# Side-chain replacements in a minibinder for a colicin-like immunity protein

The target was the self-protective colicin-like immunity protein from Pseudomonadaceae.

Target sequence: MIANHEERYAAVVAEMIAAGLVDRSELPTLEALTQTIKDTMEDEALSFPDFESFFAWWDVVTAYDQMDEESSAERHKPALEVAFDLLVSQGYFEST

Starting binder: SLAALLSGSRWERFRVSLRGFRRILRLLARVMGISEEEVDRRVIRLMMEMTPEEKRELARLMERMGRGDYEGAEEEILEFFRRVEERLRQ

In silico complex, binder last:
């Protein structure tokens, strides 16, 4: 299960780079991304039932940087989804 | 970029906005007389329907609340959410 997320992340990153959406240096490792999300969510006691809810929130909180750059949250959505799914698989975002 | 978000001053602004989001939820819960969890669910659902301009306005309010700038912000937050809800109704 964890190995599938690493493969999925690598494939997503390769596709994003090939499509010209991002440069390799713009993306963290899956491990770094998931750890950052975990630390942030624990600090603020936030939880999300599904990826679309998480992404809507992420899009808002990062919107302050979008006025002068082409790097929107949408460009990173596939990578964020893999990170979210990994955290769900680890039981981090428990559904009720 | 995601990598740039994790660096230096951009990370600090991100954390300020997260703190602001929590403070907005507390304000709405207090005004509406319901739990923060219930407000959280309602606000997140509204966020899924916000326009790009509304998202930027909310992000600005989050930063103000996160920095502790409360003067006038509460009224603006309440008016903001009323406008969003009215737009979604027609």
């Amino acid at each position: 299960m964890i190995a599938n997320h690493e493969e999925r992340y690598a494939a997503v990153v390769a596709e994003m780079i090939a499509a010209g959406l991002v440069d390799r240096s713009e993306l963290p490792t899956l491990e770094a991304l998931t750890q950052t999300i975990k630390d942030t969510m624990e600090d603020e006691a936030l939880s999300f039932p599904d990826f679309e809810s998480f992404f809507a929130w992420w899009d808002v909180v990062t919107a302050y940087d979008q006025m002068d750059e082409e790097s929107s949250a949408e460009r990173h959505k596939p990578a964020l989804e893999v990170a979210f799914d990994l955290l769900v698989s680890q039981g981090y975002f428990e559904s009720t | 970029s995601l990598a740039a978000l994790l660096s230096g001053s951009r990370w600090e602004r991100f954390r300020v906005s997260l703190r602001g989001f929590r403070r907005i939820l507390r304000l709405l819960a207090r005004v509406m007389g319901i739990s923060e969890e219930e407000v959280d669910r309602r606000v997140i659902r509204l966020m899924m329907e916000m326009t790009p301009e509304e998202k930027r306005e909310l992000a600005r309010l989050m930063e103000r609340m996160g920095r502790g700038d409360y003067e006038g912000a509460e009224e603006e937050i309440l008016e903001f959410f009323r406008r969003v809800e009215e737009r979604l109704r027609q």

All structures and changes in binding described here were predicted by computation, not measured.

## Helices 2 and 3 and the target surface around Trp57

The first variant changed isoleucine 44 to glutamine and arginine 56 to glutamate. Ile44 had packed against the target's Phe48 and Ser53, while Arg56 had no steady partner. Predicted affinity was lower, and the binder could not be placed reliably. Losing a hydrophobic contact or adding negative charge against an acidic target could have been responsible.

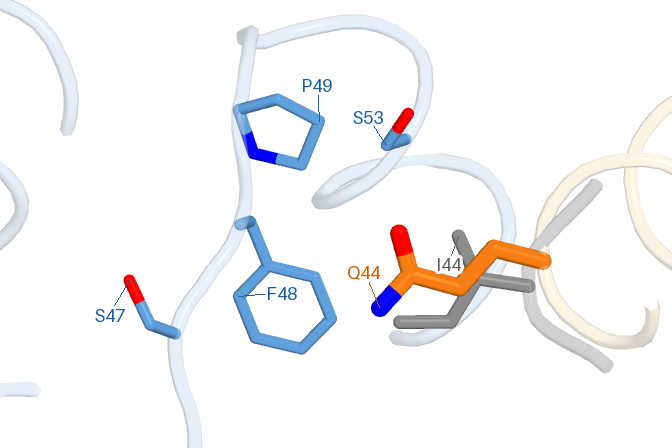
Isoleucine 44 to glutamine near target Phe48 and Ser53, with the old side chain gray, the new one orange and target residues blue. Dashes in these pictures mark polar contacts in a single prediction; the text counts only contacts that most of the models share.

Changing serine 9 to leucine, where the binder made no lasting contact, left predicted binding essentially unchanged. The leucine found no partner either, so the starting sequence remained the working design.

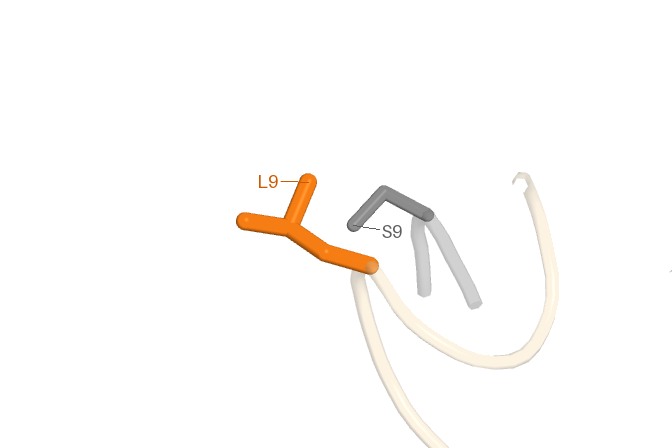
Serine 9 to leucine, with no target residue close enough to draw.

Next came arginine 13 to valine, leucine 18 to methionine, arginine 19 to asparagine and phenylalanine 21 to glutamate. On the target, Arg13 had touched Tyr64, Leu18 had met Thr40, Trp57 and Val61, and Phe21 had covered Leu46 and Trp57; Arg19 had no regular contact. Predicted binding was greatly reduced, with no dependable pose. A carboxylate facing Leu46 and Trp57 was one plausible cause.

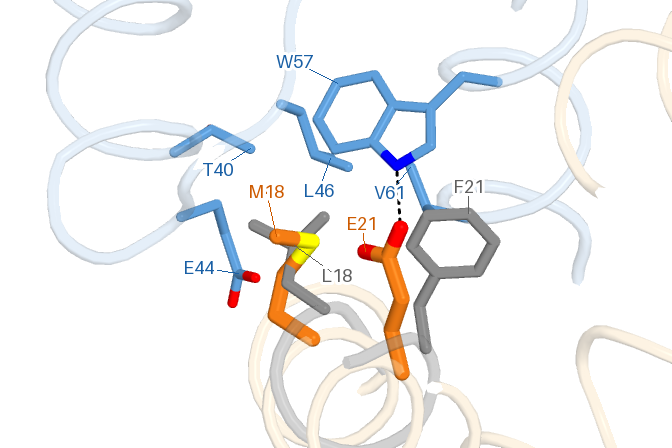
Leucine 18 to methionine and phenylalanine 21 to glutamate, with target Thr40, Leu46, Trp57 and Val61.

Phenylalanine 14 to asparagine was paired with aspartate 40 to asparagine. Phe14 had nestled among the target's Thr40, Trp58, Val61, Thr62 and Tyr64, whereas Asp40 only grazed Leu46 and Ser47. The pair was expected to hurt binding. The pose became uncertain, perhaps because a small amide could not fill the ring's space.

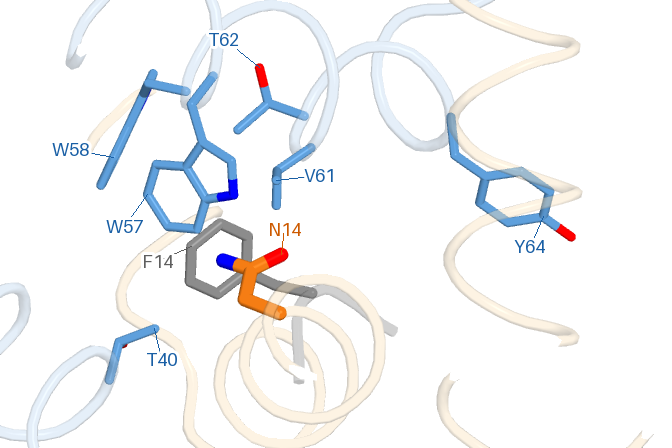
Phenylalanine 14 to asparagine among target Thr40, Trp58, Val61, Thr62 and Tyr64.

Another variant combined serine 17 to arginine with leucine 18 to aspartate. Ser17 had barely reached the target's Val61 and Tyr64, and Leu18 lay against Thr40, Trp57 and Val61. Predicted affinity was much higher, and this became the working design. Arg17 formed a salt bridge with target Asp65, hydrogen-bonded to the Val61 backbone and packed against Tyr64. Asp18 hydrogen-bonded to target Trp57, presumably through the indole NH. These well-matched polar partners probably explained the gain, though neither replacement was tried alone.

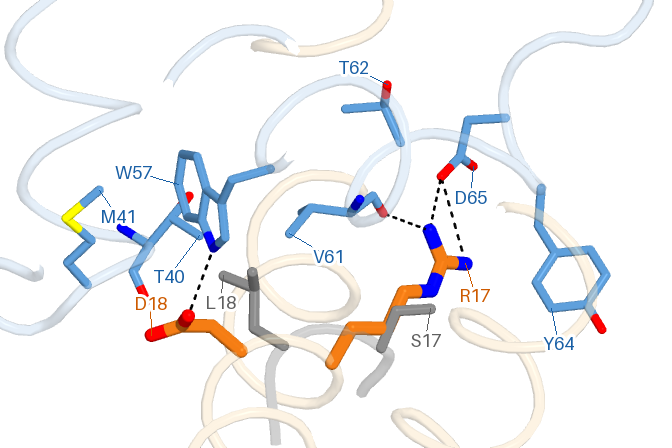
Serine 17 to arginine and leucine 18 to aspartate, with target Trp57, Val61, Tyr64 and Asp65.

Phenylalanine 14 to threonine and alanine 59 to tyrosine followed. Phe14 now rested on the target's Thr40, Val61 and Thr62, and Ala59 on Val60 and Tyr64. The variant was far inferior by the score and had no convincing pose. Threonine may have left a cavity, or tyrosine may have crowded a snug site.

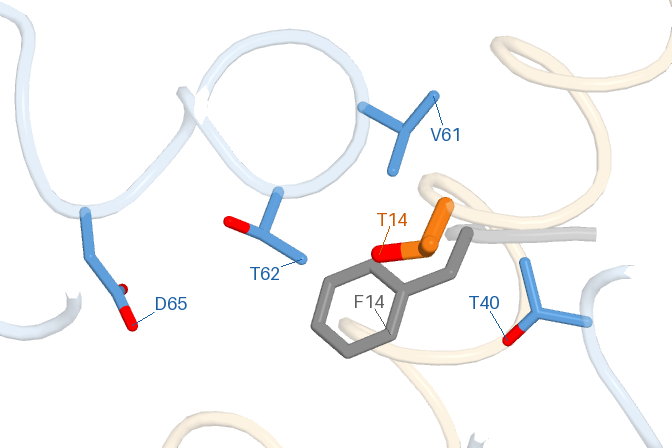
Phenylalanine 14 to threonine beside target Thr40, Val61 and Thr62.

The next variant carried phenylalanine 14 to tyrosine, arginine 15 to glutamate, arginine 22 to tyrosine and methionine 48 to leucine. Besides Phe14's packing, this involved salt bridges from Arg15 and Arg22 to the target's Glu42 and Glu44, and Met48's contact with Glu52 and Ser53. Predicted affinity was much lower. No reliable complex emerged, but stripping arginines from an acidic loop was a likely contributor.

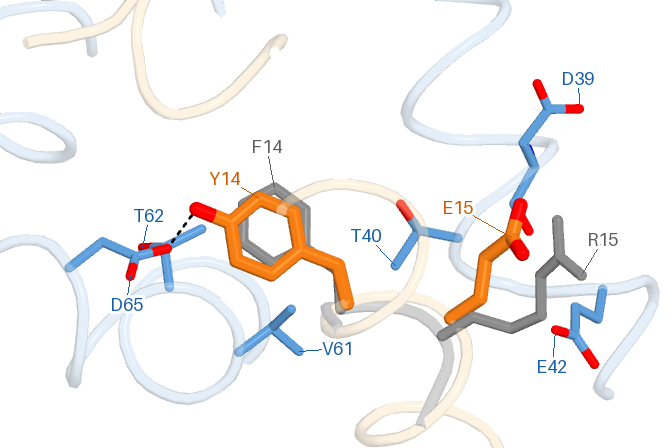
Phenylalanine 14 to tyrosine and arginine 15 to glutamate, with target Thr40, Glu42 and Val61.

Methionine 47 to tyrosine altered a side chain lying across the target's Ala56, Trp57 and Val60. It was expected to reduce affinity sharply. Tyr47 gained hydrogen bonds to target Asp59 but left Ala56 and Trp57, while binder Phe21 lost Leu46 and Ile44 lost Phe48. The rigid ring apparently disturbed packing worth more than its new bonds.

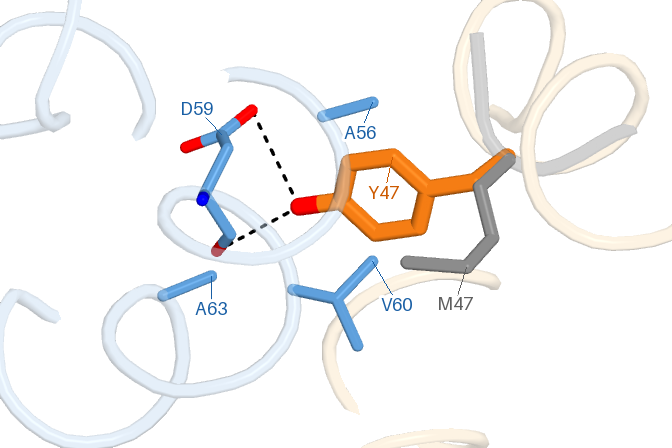
Methionine 47 to tyrosine near target Ala56, Asp59 and Val60, with the old binder laid onto the new pose.

Arginine 17 to proline came with arginine 22 to lysine. The arginines had formed salt bridges with the target's Asp65 and Glu44, respectively, as well as hydrogen bonds to its backbone. Predicted binding was strongly reduced. Pro17 made no steady contact, Lys22 merely packed against Glu44, and the binder shifted. Beyond the lost bonds, proline may have distorted helix 2.

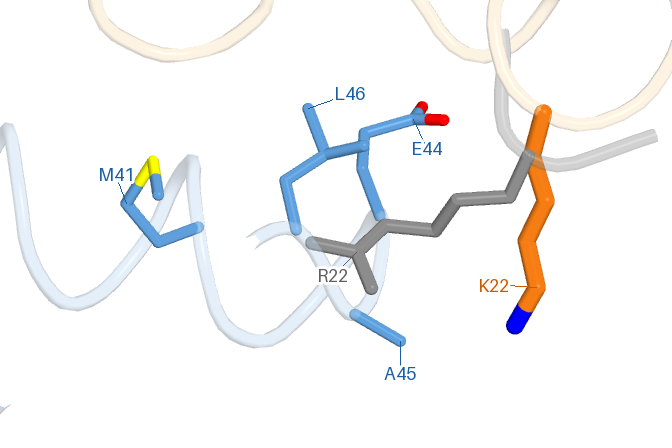
Arginine 22 to lysine near target Glu44 and Leu46.

## Helices 1 and 4 and the neighboring contacts

Methionine 62 to leucine, at a position touching the target's Val60 and Val61, left predicted affinity about the same. Leu62 only brushed Val60, suggesting that methionine's extra reach mattered little. The working design kept methionine.

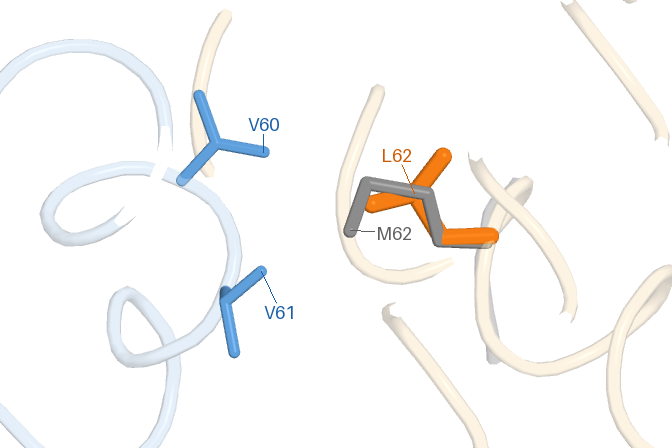
Methionine 62 to leucine beside target Val60 and Val61.

One variant joined alanine 3 to leucine, arginine 13 to proline, arginine 15 to glutamate and lysine 55 to arginine. Ala3 had touched the target's Glu26 and Leu27, and the other three had formed salt bridges with Asp65, Glu42 and Asp59, respectively. The combination was expected to hurt binding badly. Leu3 added contact with target Pro28 and Arg55 kept its bridge, but Pro13 hardly reached Asp65 and Glu15 sat near Glu42. Charge repulsion and a proline within a helix were the likeliest costs.

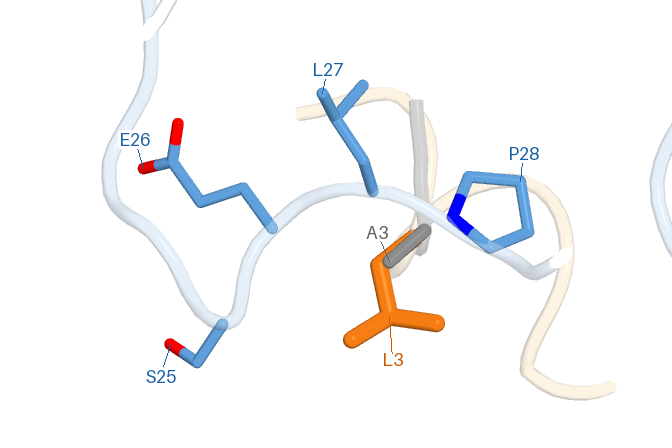
Alanine 3 to leucine beside target Glu26, Leu27 and Pro28.

Then came arginine 17 to methionine, aspartate 18 to leucine, arginine 22 to lysine and arginine 45 to glutamate. The first three had bonded to the target's Asp65, Trp57 and Glu44, respectively; Arg45 had no steady partner. Predicted affinity was far lower. Met17, Leu18 and Lys22 still packed against the target but made no hydrogen bonds or salt bridges, suggesting that packing alone was a poor substitute here.

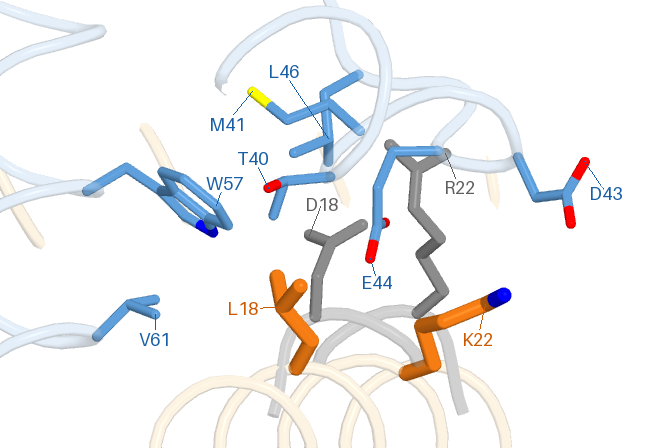
Aspartate 18 to leucine and arginine 22 to lysine, with target Thr40, Glu44 and Trp57.

Proline 52 to arginine changed a helix 4 residue with no consistent target contact. Predicted binding was improved, and the replacement joined the working design. Arg52 only skimmed target Gln66, while binder Arg15 gained a hydrogen bond to the Asp39 backbone. Local contacts explained little, though added positive charge may have suited the acidic target.

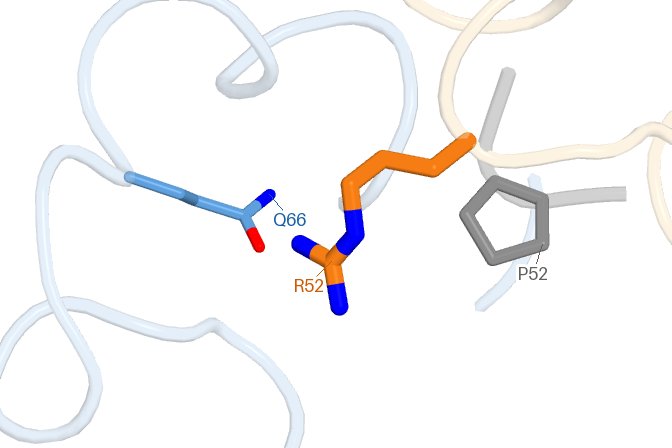
Proline 52 to arginine near target Gln66.

Leucine 2 to histidine, leucine 5 to tyrosine, methionine 48 to leucine and lysine 55 to leucine were made together. On the target, Leu2 had packed against Leu27, Pro28, Leu33 and His76, Leu5 against Asp65 and Met48 against Glu52, while Lys55 paired with Asp59. By the score, this variant was greatly inferior. Tyr5 moved to target Pro28, His2 barely met Glu26, and Leu55 could not form the salt bridge. Helix 1's lost packing and the missing charge may both have counted.

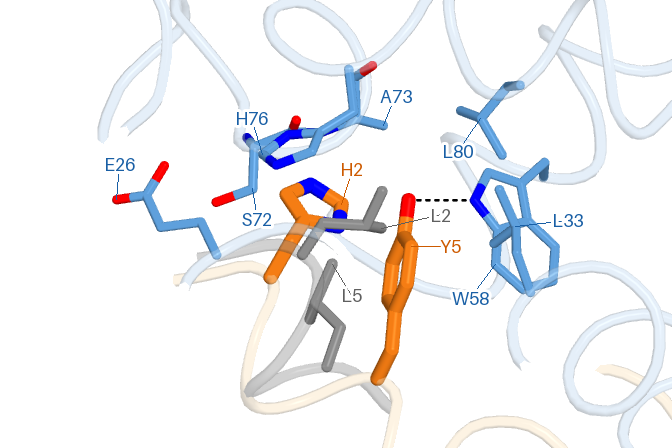
Leucine 2 to histidine and leucine 5 to tyrosine, with target Glu26, Leu33 and His76.

A further variant had leucine 5 to asparagine, arginine 22 to methionine, arginine 52 to serine and arginine 56 to valine. Leu5 had touched the target's Asp65, Arg22 had bonded to the Glu44 backbone, Arg52 had grazed Gln66, and Arg56 had lain against Ala63 and Tyr64. The set was expected to reduce affinity. Met22 and Val56 retained packing without the hydrogen bonds, and binder Arg15 lost its bridge to Glu42. Removing so much positive charge probably contributed.

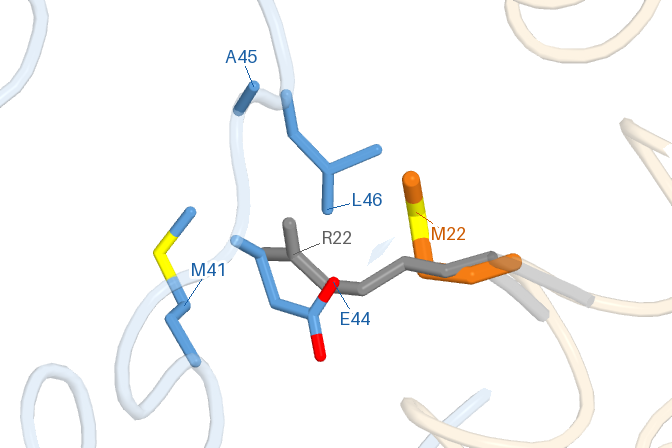
Arginine 22 to methionine near target Glu44 and Leu46.

Methionine 48 to leucine was also tried alone, at its contact with the target's Glu52. Predicted affinity was lower. Leu48 kept that contact and reached target Ala56, but binder Met47 lost its own hold on Ala56. The branched side chain may have displaced its neighbor.

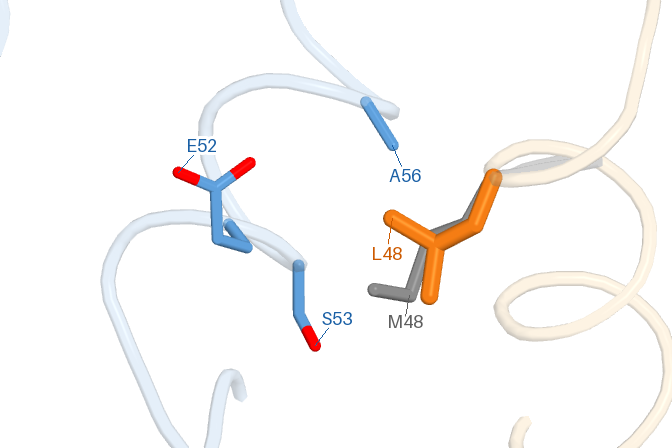
Methionine 48 to leucine beside target Glu52, Ser53 and Ala56.

In helix 4, lysine 55 to arginine accompanied alanine 59 to valine, arginine 60 to threonine and methionine 62 to lysine. Lys55 had paired with the target's Asp59, and the others had packed among Val60, Val61 and Tyr64. Predicted binding was severely reduced, and no trustworthy pose remained. Crowding at binder position 59, or a charge against the target's valines, could have been the cause.

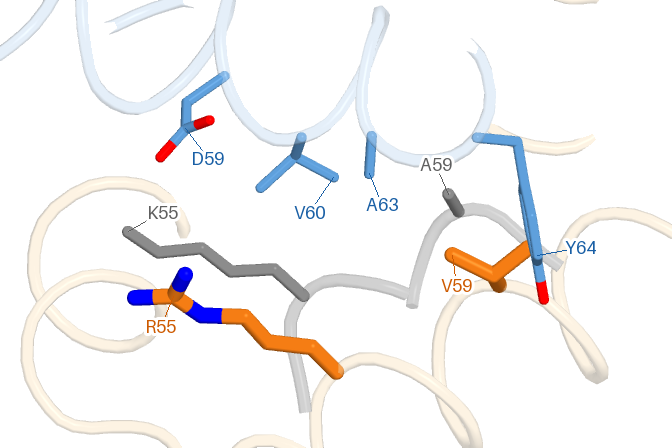
Lysine 55 to arginine and alanine 59 to valine near target Asp59, Val60 and Tyr64, with the variant laid onto the earlier pose.

Leucine 6 to phenylalanine was combined with phenylalanine 21 to tyrosine, aspartate 40 to histidine and arginine 52 to lysine. Leu6 had touched the target's Pro28, Leu33 and Thr36, and Phe21 its Leu46 and Trp57; Asp40 had no steady contact and Arg52 only a faint one with Gln66. The variant was expected to enhance affinity and became the working design. His40 packed against target Leu46 and Phe48 and hydrogen-bonded to the Ser47 backbone. Phe6 and Tyr21 kept most of the earlier packing, and Lys52 grazed target Glu70, while helix 1 lost its backbone bonds to Glu26. Trading an acid for new contacts at position 40 was a plausible benefit, but it was not isolated.

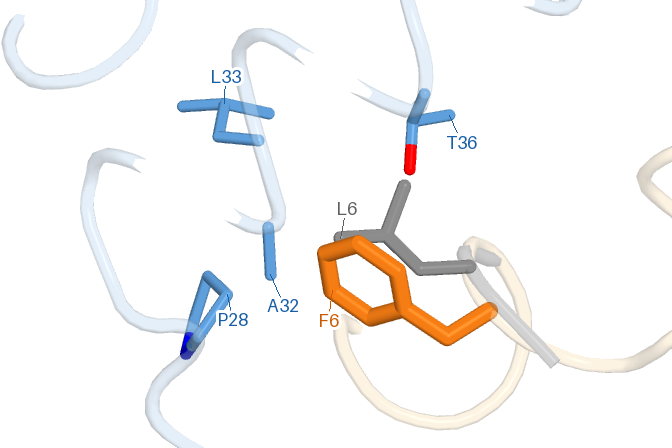
Leucine 6 to phenylalanine near target Pro28, Leu33 and Thr36.

## The interface as a whole

That variant was the best overall, with a confidently modelled interface and much higher predicted affinity than the start. It carried forward Phe6, Arg17, Asp18, Tyr21, His40 and Lys52.

Final binder: SLAALFSGSRWERFRVRDRGYRRILRLLARVMGISEEEVHRRVIRLMMEMTKEEKRELARLMERMGRGDYEGAEEEILEFFRRVEERLRQ

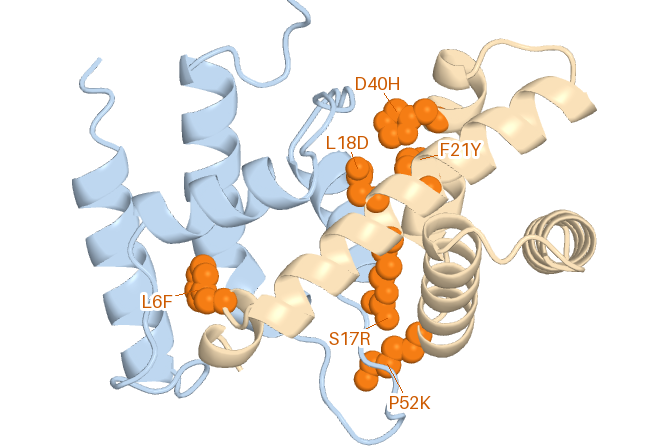
The final complex, with the target pale blue, the binder pale orange and side chains that differ from the start as orange spheres.

The predictions favored a hydrophobic center bordered by positive charge. Binder Phe14, an aromatic residue at 21, Ile44 and Met47 covered the target's Leu46, Phe48, Trp57, Val60 and Val61, with His40 extending that patch and Leu2 and Phe6 packing in helix 1. Around them, binder Arg13 and Arg17 met target Asp65, Arg15 met Glu42, Arg22 met Glu44, and Lys55 met Asp59. Asp18 beside target Trp57 showed that an acid could be accommodated.

The clearest preferences were for methionine over tyrosine at binder position 47 and over leucine at 48. Evidence from combined replacements also argued against small polar residues at 14, glutamate at 15 or 21, proline at 13 or 17, larger side chains at 59, and giving up the arginines that faced the target's acidic loops.